# Minibinder design against the MetA-pathway of phenol degradation protein

The binder covers a surface with two parts on its target, the MetA-pathway of phenol degradation protein from Betaproteobacteria. One is a largely hydrophobic helix near the N-terminus, and the other is a neighboring set of loops and strands rich in charged and polar residues. All structures and binding outcomes here are computed predictions, and none comes from an assay.

Target sequence: MLKNTRLLFLIASSFVSSIAFAARPMMTDDARIVDPQSCQLESWVKTYQHHNEYWALPACNPLGYFELTLGGSKVTGEDRSTPSDRVIQAKTIFRELKPNGWGIGLAVGNSHHFSTTQNRSNHDVYGYVPITWSFNDDQQLIHLNLGGAKKELDHSFKRTWGLGSEFEVAPNTYLIAETFGEDASKPSYQAGVRHWLLPNKFQVDVTTGTKSSYNTQNRWFSLGIRLLLGN

Starting design, a helical minibinder of 78 residues: SLNMAGLTLKDKEAYRDLMDSMEDDTAAIMRAGASDAENRAFAERNLAKIADFQRRYPKVKSDTIDRLIYLFRELANA

The two are predicted to dock like this:
């Protein structure tokens, strides 16, 4: 019945993560933005046992002060409880990250969650502070995100957090590892490799992660790209 | 929202387990394209999970749980 589909959507929406986006390859974001008068595209597939997510996050910095992102996802597969998203985000930097230094910024945004089963949606308004520390001339990076989201669905507020690291292990090749989460949820973990096929132009990455225990039900795999456009 | 004040690690872990269990069940029922009877059974078993949780962990209060109780009751009576 149509009423039952709406009730299932509302129930499922109560479990949708308040962590609304990711950069490639990590969910934990860095304290950097796209170069002035330049754009980028981050795009990836993320596969779970019962669904796939196809993401595209184009972003530009036309004025030199703000990275503006307009993108989203499409979800396919058997799992109808996971919404397709639309995202709008603005991100700025208060302290520029330099080699062997640290940087800090601010991101704010809105993520719209669209039902796969009916013409309804809800949204989150979110913000976070990315902080990045650099060691050994950027061979090692540590990222911290602290933030929150207000959910339209139930007017609840969720605190969000992420802690990630990157280690250069070969020319243009980094291992990544991170943990992230929100208030009332078990932590998530992700690890992977990113590699610049064309330095400062075209990056590929592959990851695997999980919420809580690493098993077929919880884990995901992802394959992604990052294209830097302009300069 | 979960009020974290005064909660032990055991309280928080139990809450997370409850939320994960209901999330997984919700995903499964929506994959199946469930009948009205299956939706009712789904609602009733999750109301029972919440009732058992509230009995065992009475200190844990959550606006999300309160809203889910309402929604599951509506689904059970649909």

In the starting design, all three binder helices meet the target helix, surrounding its Leu7, Leu8, Ile11 and Phe15 with mostly nonpolar side chains. Binder helix 1 also runs along the polar surface, where it forms salt bridges with target Lys186 and Lys211. Each design below is made from the running best and compared with it.

1. Arg67 to Met, in binder helix 3, gives a far poorer predicted binder. The arginine lies just within reach of target Asp154, and with methionine the binder cannot be placed on the target reliably. Methionine removes the polar end of a side chain next to an acidic residue, but so slight a contact hardly explains so large a loss. The starting design remains the running best.

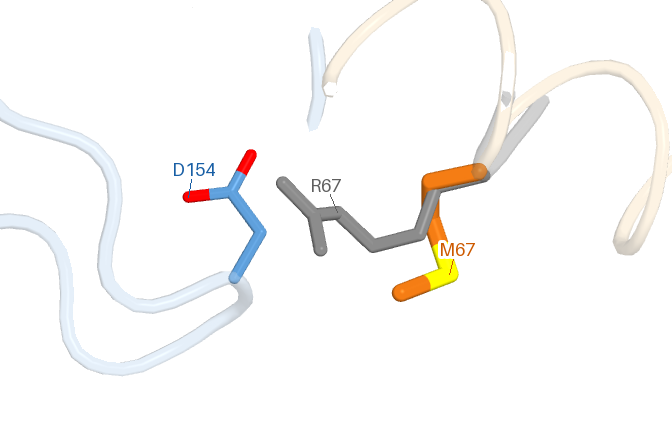
Arg67 to Met, overlaid on the earlier design's pose near target Asp154, with the old side chain gray, the new one orange and the target blue. In every panel, a dashed line is a polar contact in that particular model; some don't hold up in repeat predictions, and the text doesn't count them.

2. With Asp24 to Asn, in helix 1, the design is a better predicted binder. The aspartate forms a hydrogen bond with target Gln217, which the asparagine only grazes, so the direct contact does not explain the gain. Removing a negative charge from an acidic stretch of the binder, while keeping the side chain's size, may be what helps. This design becomes the running best, and Asn24 is carried forward.

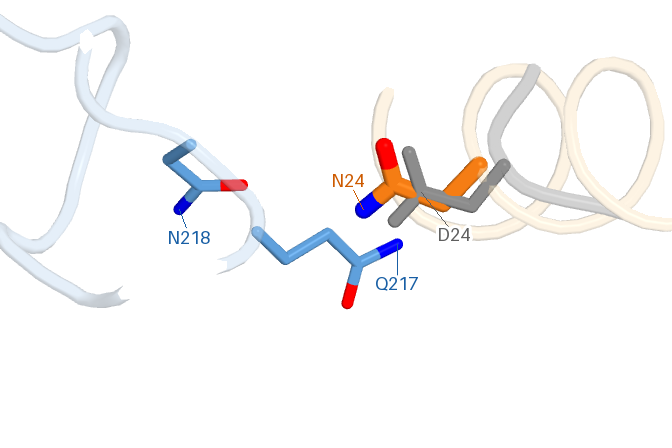
Asp24 to Asn, shown with target Gln217 and Asn218.

3. Met22 to Val, in helix 1, makes a poorer predicted binder. Both side chains rest against target Phe15, but the salt bridge between binder Glu74 and target Lys3 is lost. Valine is short, branched and less suited to a helix, so it may shift how the binder sits. Met22 stays.

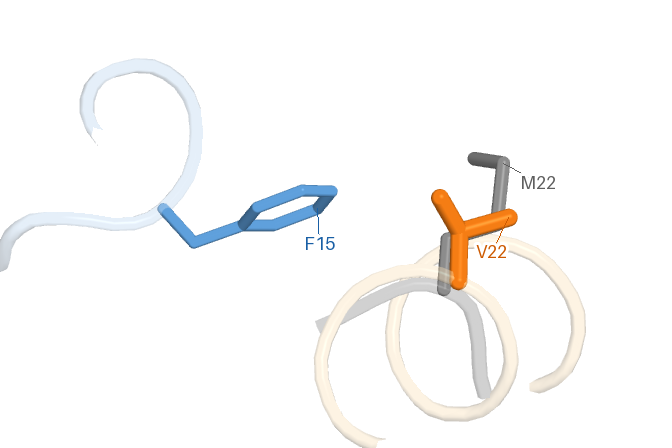
Met22 to Val beside target Phe15.

4. Changing Ile29 to Glu, in helix 1, yields a poorer predicted binder. Either residue makes only marginal contact with target Leu8. The likely cost is a charge placed at the edge of a hydrophobic patch, where the leucine offers it no partner. Ile29 is kept.

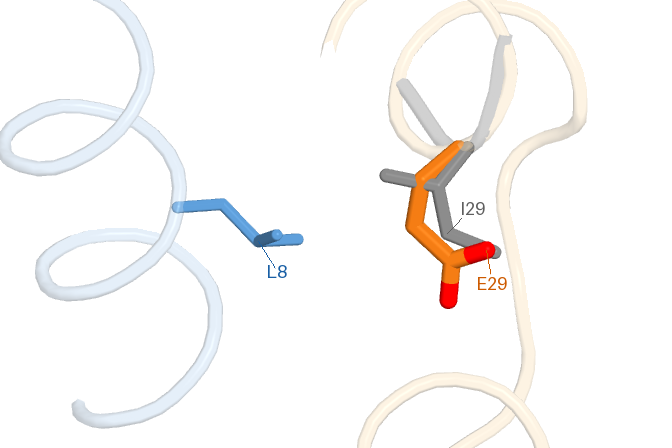
Ile29 to Glu near target Leu8.

5. The design with Tyr15 to Asn, in helix 1, is a far poorer predicted binder. The tyrosine lies against Ala184 in a target loop, while the much smaller asparagine scarcely reaches it. A broad ring probably covers this spot in a way that a short amide cannot, and Tyr15 stays.

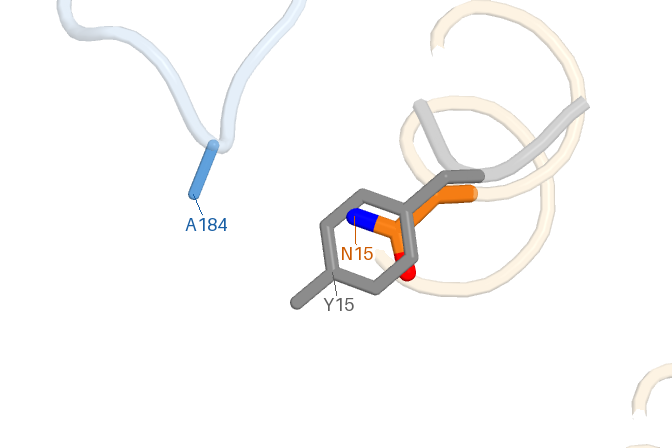
Tyr15 to Asn next to target Ala184.

6. Met22 to Trp, in helix 1, produces a far poorer predicted binder. Methionine fits against target Phe15, whereas the tryptophan design has no dependable modelled position. The rigid indole may crowd the target helix. Together with the valine result, this suggests a site suited to a flexible, unbranched side chain, and Met22 is retained.

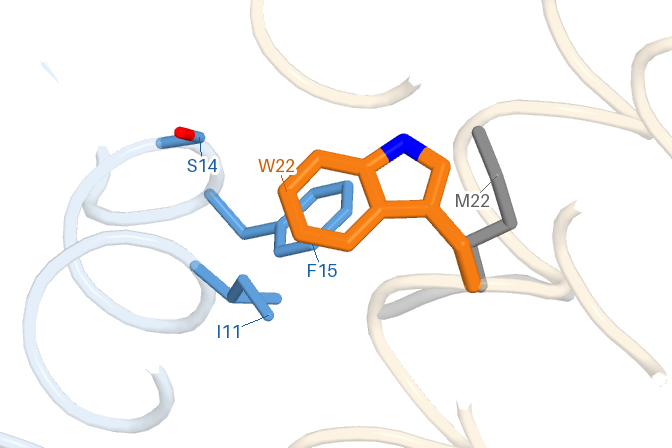
Met22 to Trp, overlaid on the earlier design's pose with target Ile11, Ser14 and Phe15.

7. Thr64 to Gln, in helix 3, leaves predicted binding about the same. The threonine only brushes target Lys158, while glutamine forms hydrogen bonds with that lysine and with the backbone of target Ser14. Elsewhere, binder Met30 loses its packing against target Leu8, which may offset the new bonds. The substitution is not carried forward.

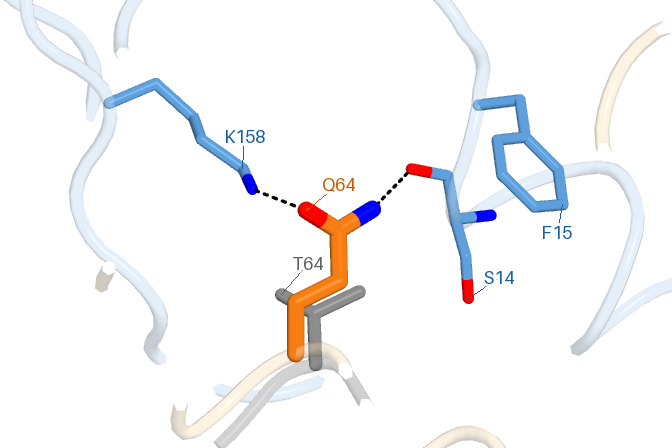
Thr64 to Gln among target Ser14, Phe15 and Lys158.

8. After Glu13 to Asp, in helix 1, the design is a comparable predicted binder. Both acids sit at the fringe of the interface, in faint contact with target Lys186. With the charge preserved, side-chain length seems to matter little here. The running best keeps Glu13.

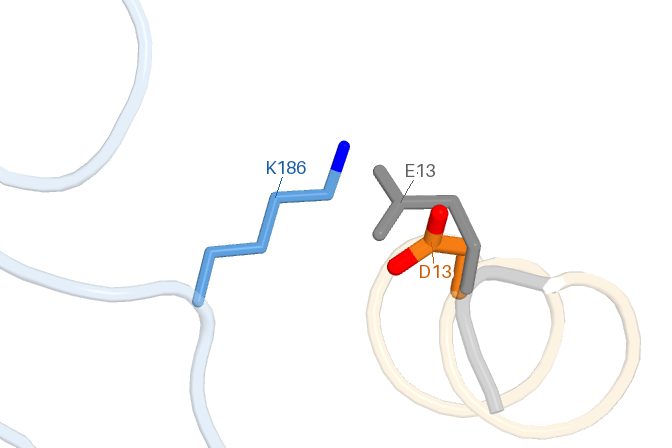
Glu13 to Asp near target Lys186.

9. Asp20 to Arg, in helix 1, gives a far poorer predicted binder. In the running best the aspartate lies against target Lys186, and in the starting design it pairs with target Lys211. With arginine, no reliable complex is predicted, plausibly because these lysines repel a positive side chain. Asp20 stays.

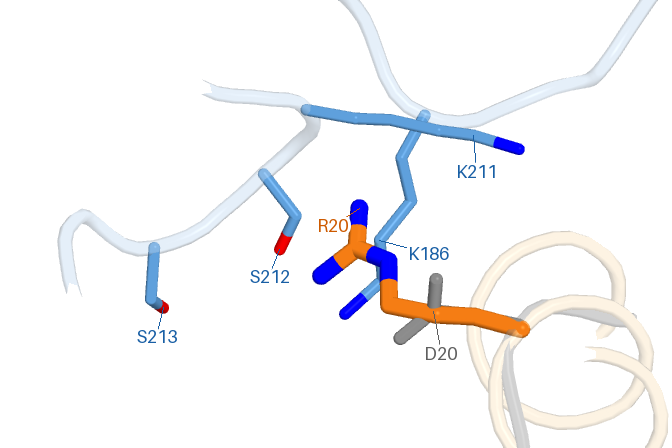
Asp20 to Arg, overlaid on the earlier design's pose with target Lys186, Lys211, Ser212 and Ser213.

10. The substitution Arg31 to Lys, in helix 1, results in a far poorer predicted binder. Arginine nestles against target His50, Glu78 and Asp79, and with lysine the binder's placement becomes uncertain. Positive charge alone appears insufficient for this acidic loop site, which may need the reach and flat guanidinium group of arginine. Arg31 is kept.

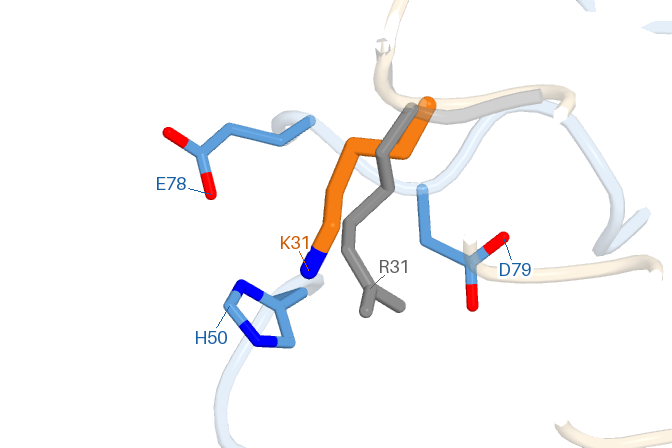
Arg31 to Lys, overlaid on the earlier design's pose with target His50, Glu78 and Asp79.

11. With Glu23 to Met, in helix 1, the design is a far poorer predicted binder. Glutamate lies along target Phe15 and ends in a salt bridge with target Lys211. Methionine could supply the nonpolar contact but not the charge, which may be why this design finds no well-defined position on the target. Glu23 stays.

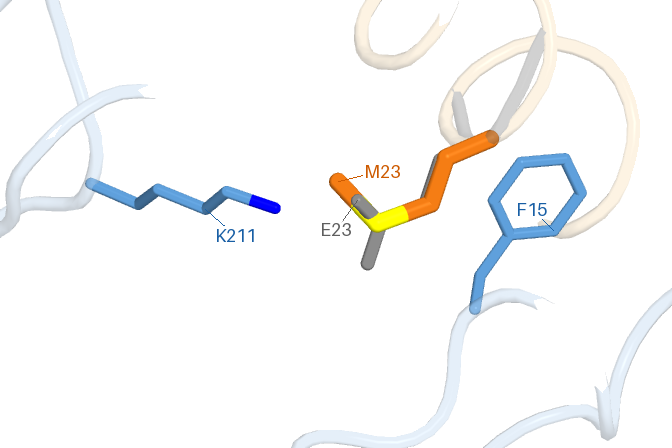
Glu23 to Met, overlaid on the earlier design's pose with target Phe15 and Lys211.

12. Asp17 to Glu, in helix 1, makes a far poorer predicted binder. The salt bridge with target Lys186 survives, and binder Asp20 even gains one to the same lysine. The contacts therefore do not explain the loss. The running best keeps Asp17.

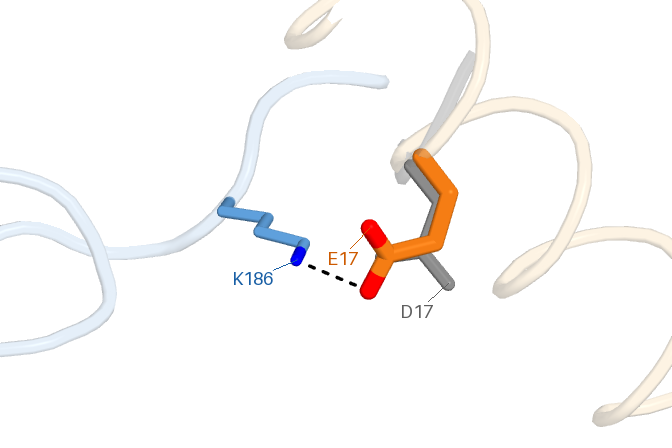
Asp17 to Glu beside target Lys186.

13. Changing Ala27 to Met, in helix 1, produces a far poorer predicted binder. Alanine only skims target Asp79 and Ser81, whereas methionine presses against target Ala12 and Ser81. The added contact may amount to crowding, with a small residue needed for helix 1 to settle between the target's helix and loop. Ala27 is retained.

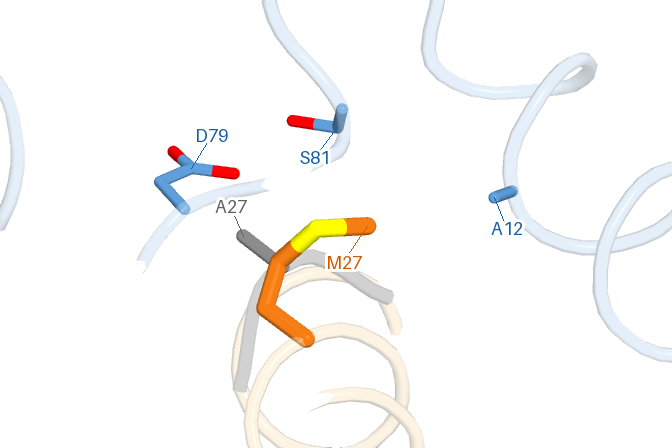
Ala27 to Met among target Ala12, Asp79 and Ser81.

14. Ala78 to Gly, at the binder's C-terminus, gives about as good a predicted binder as the running best. Both residues make only glancing contact with target Asn4, so the lost methyl group probably contributes little. Binder Arg67 gains packing against target Leu153, with no evident benefit. The substitution is not carried forward.

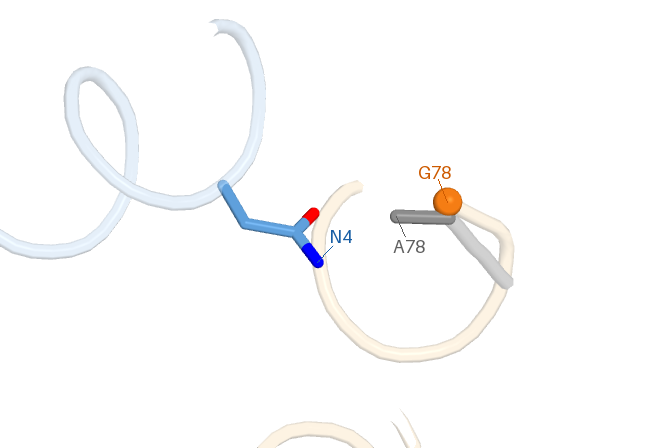
Ala78 to Gly near target Asn4.

15. The design with Glu23 to Arg, in helix 1, is a far poorer predicted binder. It gives up the acid that contacts target Phe15 and pairs with target Lys211, and it cannot be positioned with confidence. Reversing the charge probably turns attraction to the lysine into repulsion. Glu23 is kept.

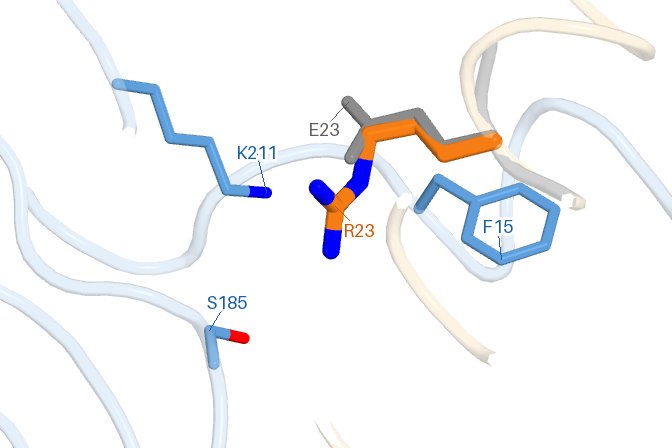
Glu23 to Arg, overlaid on the earlier design's pose with target Phe15, Ser185 and Lys211.

16. Glu23 to Lys, at the same position, yields a far poorer predicted binder, again without a reliable complex. Lysine has a hydrocarbon stem that could lie along target Phe15 as glutamate does, but its amine cannot pair with target Lys211. This points to charge, more than the shape of arginine, as the difficulty. The running best is unchanged.

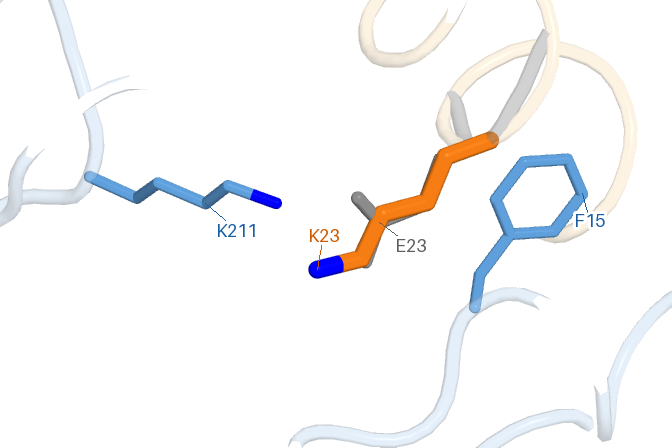
Glu23 to Lys, overlaid on the earlier design's pose with target Phe15 and Lys211.

17. Arg67 to Tyr, in helix 3, gives a better predicted binder. In the running best the arginine rests against target Asp154. Tyrosine covers both that residue and target Leu153, and binder Thr64 gains a hydrogen bond to target Asp154. Since methionine here fares badly in the starting design, the benefit probably comes from a flat ring with a polar tip rather than from hydrophobicity alone. This design becomes the running best, carrying Tyr67 along with Asn24.

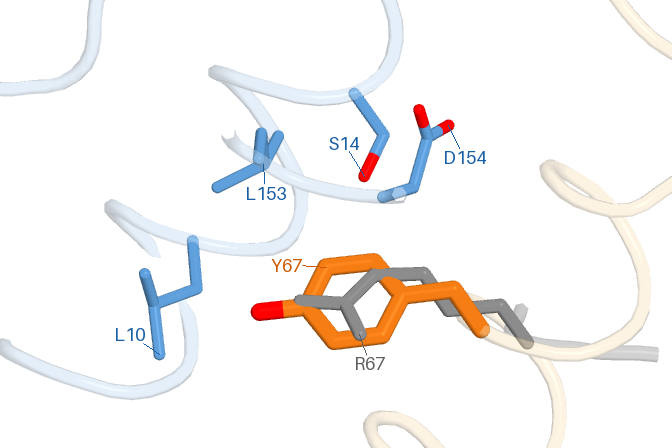
Arg67 to Tyr among target Leu10, Ser14, Leu153 and Asp154.

18. With Glu23 to Phe, in helix 1, the design is a far poorer predicted binder. A ring might in principle stack with target Phe15, but it cannot replace glutamate's salt bridge to target Lys211, and no trustworthy placement emerges. Every replacement tried here removes the negative charge, the likeliest common cause of the losses. Glu23 stays.

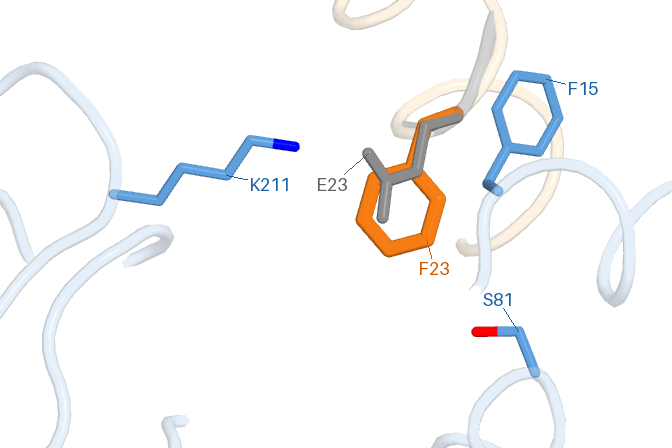
Glu23 to Phe, overlaid on the earlier design's pose with target Phe15, Ser81 and Lys211.

The best overall is design 17, which combines Asp24 to Asn with Arg67 to Tyr. It is a far better predicted binder than the starting design, and its interface is modelled with confidence.

Final sequence: SLNMAGLTLKDKEAYRDLMDSMENDTAAIMRAGASDAENRAFAERNLAKIADFQRRYPKVKSDTIDYLIYLFRELANA

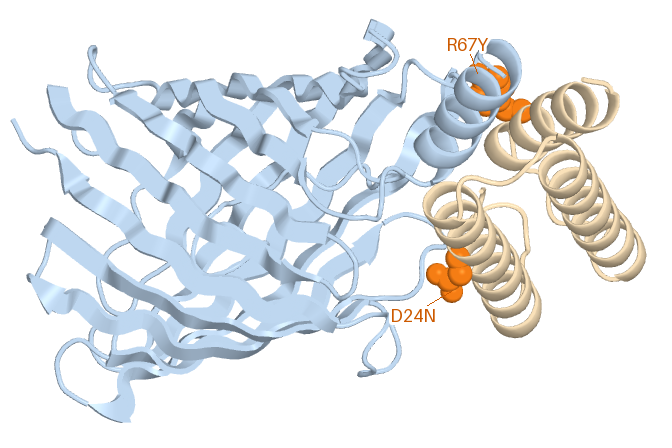
The whole final complex, with the target pale blue, the binder pale orange and the changed side chains, Asn24 and Tyr67, as orange spheres.

The predictions favor a binder that wraps the target's N-terminal helix in mostly nonpolar side chains. Binder Met19, Met22 and Leu68 meet target Phe15, while binder Thr26, Phe42, Leu68, Leu71 and Phe72 surround target Ile11. Binder Ile29 and Met30 cover target Leu8, and binder Leu75 covers target Leu7. Of these positions, only 22 and 29 are tested: methionine is favored over valine or tryptophan at the first, and isoleucine over glutamate at the second.

On the polar surface, the predictions favor specific side chains. Binder Glu23 supplies an acid for target Lys211, binder Asp17 and Asp20 face target Lys186, and binder Arg31 fits against target His50, Glu78 and Asp79. Tyrosines at binder positions 15 and 67 cover the target loops at Ala184 and at Leu153 and Asp154, respectively. Binder position 27 does better with a small alanine, and position 24 with a neutral amide. Positions 13, 64 and 78 tolerate the substitutions tried, without gain.

The changes to avoid in the binder, as modelled, are removing the acid at 23, reversing the charge at 20, adding bulk at 22 or 27, shrinking Tyr15 and placing methionine at 67. Even conservative substitutions can be costly, as Asp17 to Glu and Arg31 to Lys show, and added contacts do not by themselves make a better predicted binder.